Researcher: Let's start with the two sequences. What is the target, and which binder is the first parent?

Modeller: The target is a calcium-binding protein from Alphaproteobacteria, possibly one domain of it.
Target sequence: MNGGNGADAFVFNSALAANIDNIIGFNVADDTIWLENAVFTGLANGILAASAFAANLTGFATDASDRIIFETDTGNLFFDVDGTGASARVQFAVLSAGLAVTNLDFFVV
The binder is a nanobody, and the first parent is this one.
Starting binder: QVQLQESGGGLVQAGGSLRLSCAASGNLSSILEVGWYRQAPGKEREFVAAIHSDGLTSYADSVKGRFTISRDNAKNTVYLQMNSLKPEDTAVYYCASIKHDYWGQGTQVTVSS
Both chains are numbered sequentially as shown, so the binder's numbers don't follow an antibody scheme. Nothing here is measured: the structures are modelled, and the effect of each mutation is inferred from how good the predicted interface looks.

Researcher: Where does the binder sit?

Modeller: On a patch with a greasy centre and an acidic edge. The target's W34, F107 and V109 lie on strands beside T32. Around them are loops holding A7, V28 to D31 and N45 to I47, and a helix with L104 and D105. In the parent, framework F47 covers the target's N45, G46 and F107. In CDR2, A50 and S58 touch F107, while H52 and L56 reach W34. In CDR1, L32 meets A7 and D30. In CDR3, I98 sits on I47, and K99 forms a salt bridge with D105 and H-bonds to the backbone of V28 and D31.

Researcher: Trial 1 is L32P/E33I/I98L, two changes in CDR1 and one in CDR3. What happens?

Modeller: The modelled interface improves, and the triple mutant becomes the parent. P32 keeps L32's contacts with the target's A7 and D30. E33 has no steady contact, whereas I33 rests on T32, W34 and F107. L98 moves from I47 to F107. Swapping a charge for a greasy side chain plausibly suits this centre, but the three mutations can't be separated.

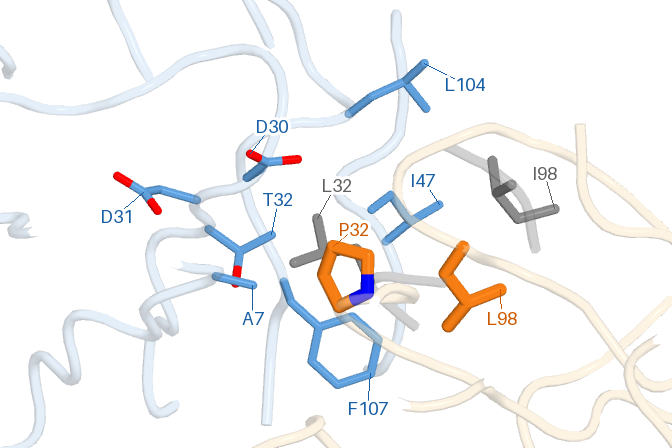
L32P and I98L near the target's D30, I47 and F107, with old side chains gray, new ones orange and target residues blue. Dashes in these pictures mark polar contacts in a single prediction; a bond that most other predictions lack is treated as absent in the text.

Researcher: Trial 2 changes CDR3 again, with L98H alone. Does a histidine work there?

Modeller: The modelled interface deteriorates, so the parent stays. L98 lies against the target's F107, and H98 has no confidently placed position to compare. A more polar ring is probably a poorer partner for that greasy surface.

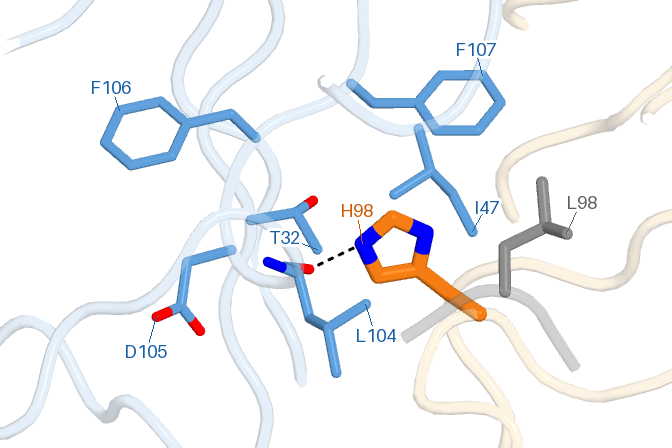
L98H, with the target's I47, L104 and F107 among the residues drawn.

Researcher: Trial 3 is P32L/D54G/L56I. It restores the original leucine in CDR1 and changes two CDR2 positions.

Modeller: This one also deteriorates, and the parent is kept. P32 touches the target's A7 and D30, and L56 touches W34. D54 sits near the target's D8, a like charge, so its removal might be expected to help. Any such gain doesn't rescue the combination, and with no reliable pose for the variant, the contacts don't show which mutation costs most.

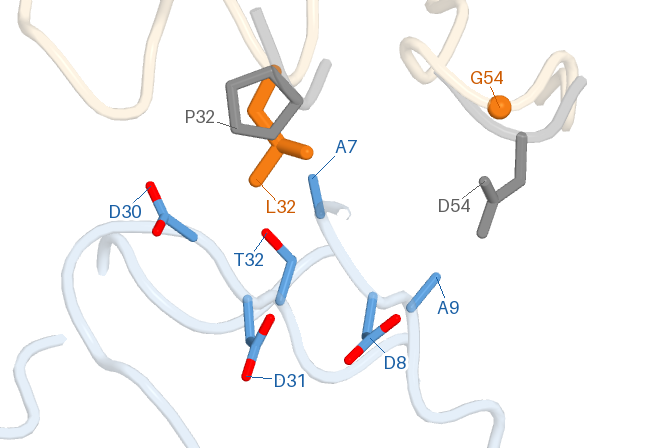
P32L and D54G near the target's A7, D8 and D30.

Researcher: Trial 4 goes back to position 98, with L98M alone.

Modeller: The modelled interface hardly changes, so the parent stays. L98 touches F107; M98 touches both I47 and F107 on the target, and K99 gains contact with D31. Methionine is also flexible and nonpolar, which may be why the swap is tolerated, but the extra contacts bring no predicted gain.

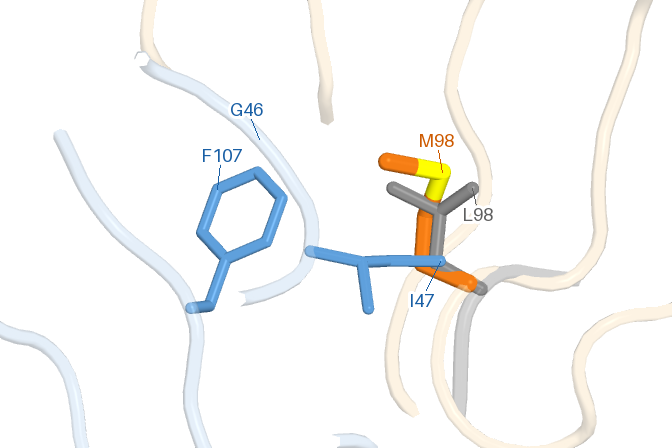
L98M beside the target's G46, I47 and F107.

Researcher: Trial 5 is H52I/T57S/K99R. The last of these keeps the positive charge.

Modeller: The modelled interface deteriorates sharply, and the parent remains. H52 lies against the target's D8, A9 and W34, while T57 only grazes W34. K99 has the salt bridge with D105, two H-bonds to the backbone of V28 and D31, and contact with D30 and T32. None of the replacements is confidently placed. Arginine keeps the charge but is bulkier, which may not suit K99's place; still, the trial can't single it out.

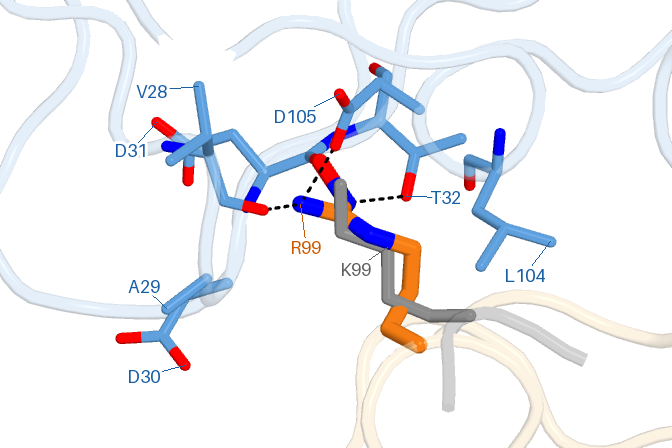
K99R among the target's V28, D30, D31 and D105.

Researcher: Trial 6 is I31L/I33N/H52I, so two CDR1 positions and H52I again.

Modeller: Again a large deterioration, and no change of parent. I31 has no steady contact to lose. I33 covers T32, W34 and F107 on the target, and H52 covers D8, A9 and W34. Polar N33 is probably a poor match for the greasy centre, though H52I is also present in both of these failures.

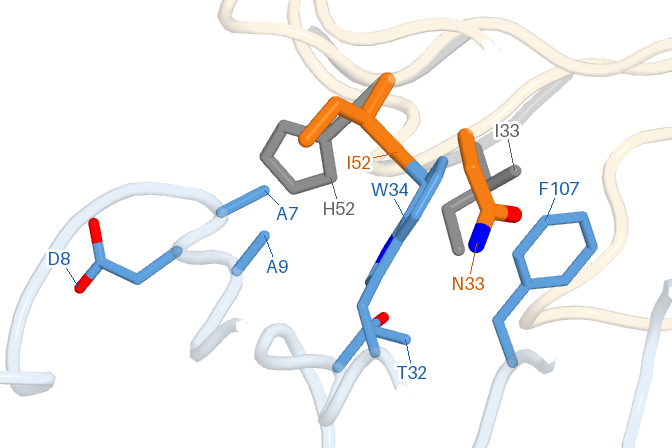
I33N and H52I near the target's T32, W34 and F107.

Researcher: Trial 7 is H52Y/L56M/K99T. Here 52 becomes aromatic and 99 loses its charge.

Modeller: The modelled interface deteriorates badly, and the parent stays. H52 and L56 both touch the target's W34, and K99 holds D105. Threonine is short and uncharged, so it can't form that salt bridge. That is a likely part of the loss, but Y52 and M56 can't be cleared.

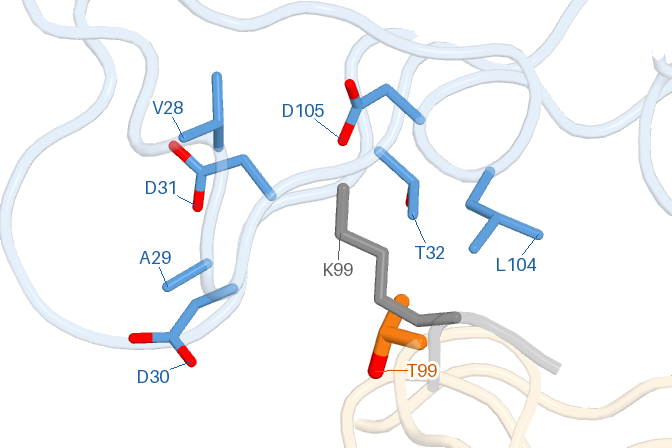
K99T laid onto the parent's pose, near the target's D30, D31 and D105.

Researcher: Trial 8 is S53D/L56F/L98P.

Modeller: It deteriorates by a wide margin, so the parent is unchanged. S53 merely brushes the target's A7, L56 rests on W34 and L98 on F107. Proline is shorter and more rigid than leucine, so P98 may fill that place poorly, but the other two mutations could contribute as much.

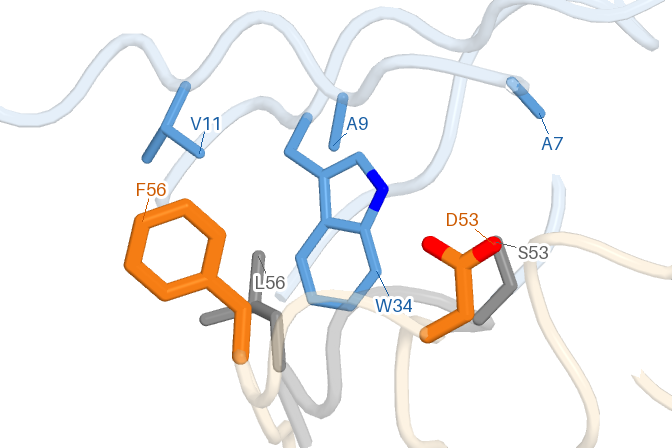
L56F and S53D near the target's A7 and W34.

Researcher: Trial 9 is H52F/L56E, both in CDR2. One adds a greasy ring, the other a negative charge.

Modeller: The modelled interface improves, and F52 and E56 join the parent. H52 touches D8, A9 and W34 on the target; F52 shifts to T32, W34 and F107. E56 still lies against W34, as L56 does. D101 also gains contact with L104, while P32, I33 and S58 each lose one contact. A nonpolar aromatic ring plausibly suits W34 and F107, but the pair is only tested together.

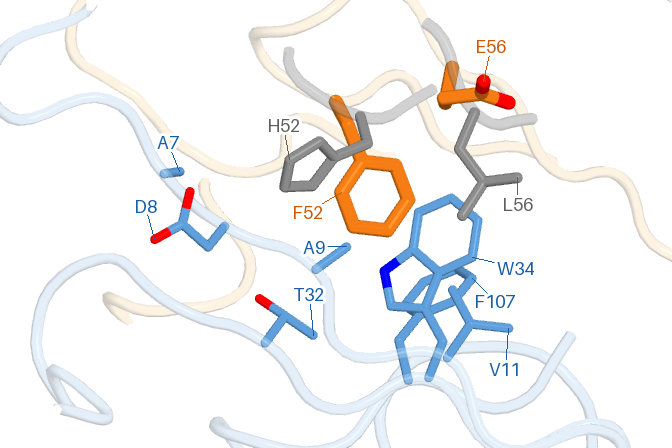
H52F and L56E near the target's T32, W34 and F107.

Researcher: Trial 10 is A50S/F52W. Is a larger aromatic ring any better?

Modeller: No, the modelled interface deteriorates severely, and the parent holds. A50 touches the target's F107, and F52 touches T32, W34 and F107. Tryptophan may be too bulky for the space, while serine puts a polar group against F107. The trial doesn't tell these apart.

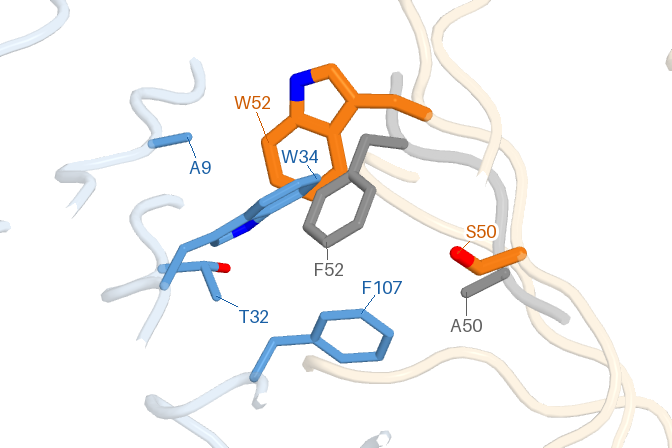
F52W and A50S near the target's W34 and F107.

Researcher: Trial 11 is D101N alone, which removes a negative charge from CDR3.

Modeller: There is next to no change, so the parent stays. D101 rests on the target's L104, N101 only skims it, and P32 regains contact with D30. The two side chains are nearly the same size, and the charge seems to matter little here.

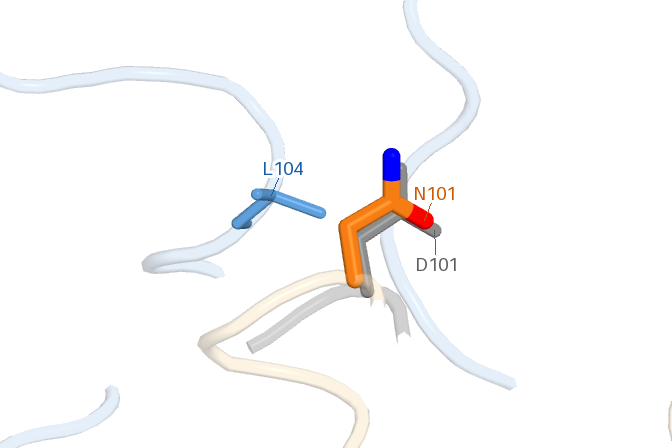
D101N beside the target's L104.

Researcher: Trial 12 is F52N/S53T/E56S, all in CDR2.

Modeller: The modelled interface deteriorates heavily, and the parent is kept. F52 covers the target's T32, W34 and F107, E56 lies on W34, and S53 just brushes A7. Asparagine is small and polar, so losing the ring at 52 is a reasonable suspect, though not an isolated one.

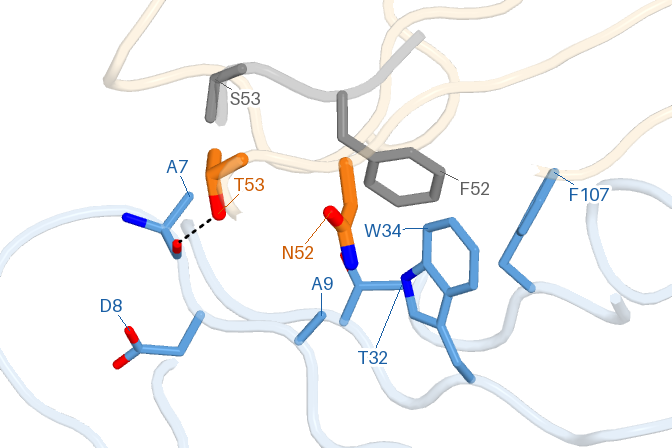
F52N and S53T near the target's A7, W34 and F107.

Researcher: Trial 13 is L28I/D54G/T57L. D54G is back, now in a different parent and with different partners.

Modeller: This time the modelled interface improves, and all three mutations are carried forward. None of the three positions has a steady target contact before or after. The one contact gained is between P32 and the target's D30, which is too little to explain the result or to share out the credit.

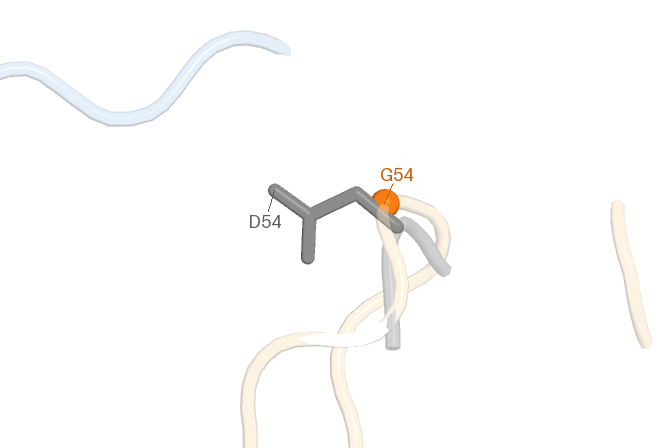
D54G, with no target residue close enough to be drawn.

Researcher: Trial 14 is A50W/F52L/K99L, which puts greasy side chains at three contact positions.

Modeller: It deteriorates drastically, so the parent stays. A50 and F52 both touch the target's F107, and K99 bridges to D105. Leucine has no charge with which to keep that salt bridge, a probable cost, but W50 and L52 may also do harm.

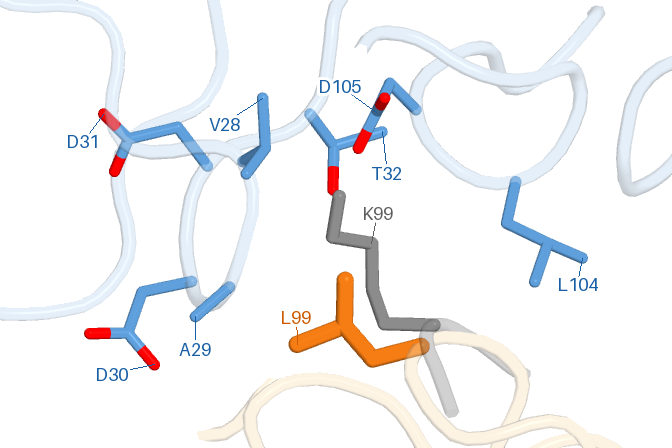
K99L laid onto the parent's pose, near the target's V28, D31 and D105.

Researcher: Trial 15 is S58G alone, at the end of CDR2.

Modeller: The modelled interface deteriorates, and the parent remains. S58 touches the target's F107, and G58 touches nothing steadily. F52 shifts too, losing T32 and F107 and gaining D8 and A9. With no side chain, glycine leaves F107 less covered, which may be the cause.

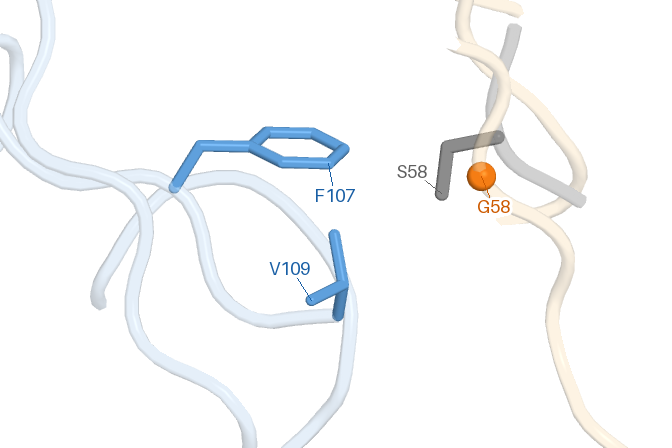
S58G near the target's F107 and V109.

Researcher: Trial 16 is H100Q alone, in CDR3.

Modeller: The modelled interface improves, and Q100 enters the parent. Histidine and glutamine alike only skim the target's A29, so the contacts don't explain the gain.

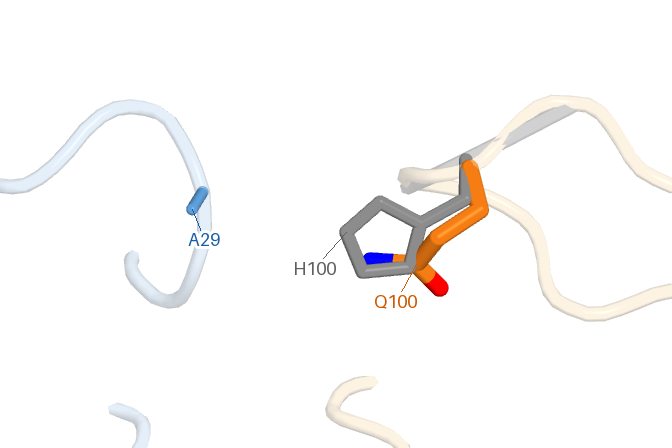
H100Q beside the target's A29.

Researcher: Trial 17 is I33N/E56I. It brings asparagine back to 33 and a greasy residue back to 56.

Modeller: The modelled interface deteriorates greatly, and the parent stays. I33 rests on T32 and F107 of the target, while N33 barely reaches D30 and T32. I56 keeps E56's contact with W34. P32 loses D30, and K99 loses its contact with D31 and its H-bond to the backbone of L104. A polar side chain in place of I33 is the likelier problem, though E56I isn't ruled out.

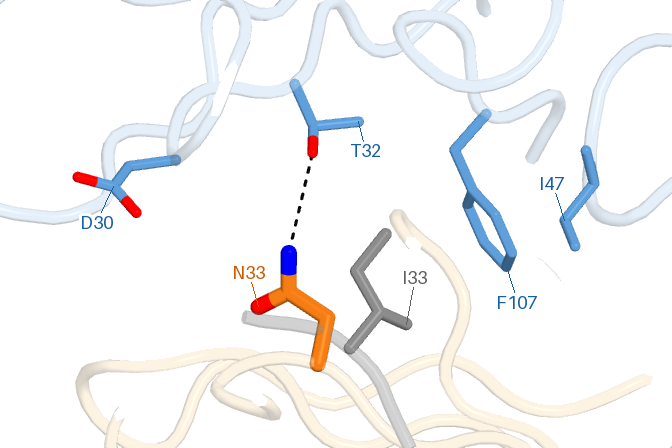
I33N near the target's D30, T32 and F107.

Researcher: Which design is best overall, then?

Modeller: The parent that comes out of trial 16. Its modelled interface is far better than the starting one, though the predicted pose is only moderately confident, and whether it really binds is unknown.
Best design: QVQLQESGGGLVQAGGSLRLSCAASGNISSIPIVGWYRQAPGKEREFVAAIFSGGELSYADSVKGRFTISRDNAKNTVYLQMNSLKPEDTAVYYCASLKQDYWGQGTQVTVSS

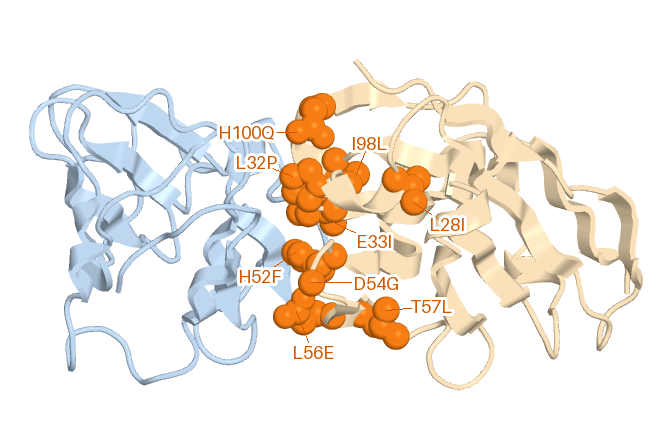
The whole complex, with the target pale blue, the binder pale orange, and side chains that differ from the start as orange spheres.

Researcher: What does this target want from a binder?

Modeller: The predictions favor a greasy centre with a positive charge beside it. For the centre, they favor isoleucine at 33 and phenylalanine at 52, facing the target's T32, W34 and F107. Asparagine at 33 fails in both its trials, and at 52 every other replacement tried, I, Y, W, N and L, sits in a failing combination. Small A50 and S58 are best left alone: S58G is worse by itself, while A50S and A50W appear only in failing groups.

At 98, a flexible nonpolar side chain suits I47 and F107. Leucine and methionine are nearly equal, histidine is worse, and proline fails in company. At 99, keep lysine for the acidic edge around D30, D31 and D105; R, T and L all fail there, though never alone.

Position 56 is less clear. Glutamate arrives with a gain and still touches W34, but always alongside F52. Asparagine is tolerated at 101, and glutamine is favored at 100 for no visible reason. D54G belongs to one worse trial and one better, so its value depends on context or on its partners. The main things to avoid are polar side chains against W34 and F107, and the loss of K99.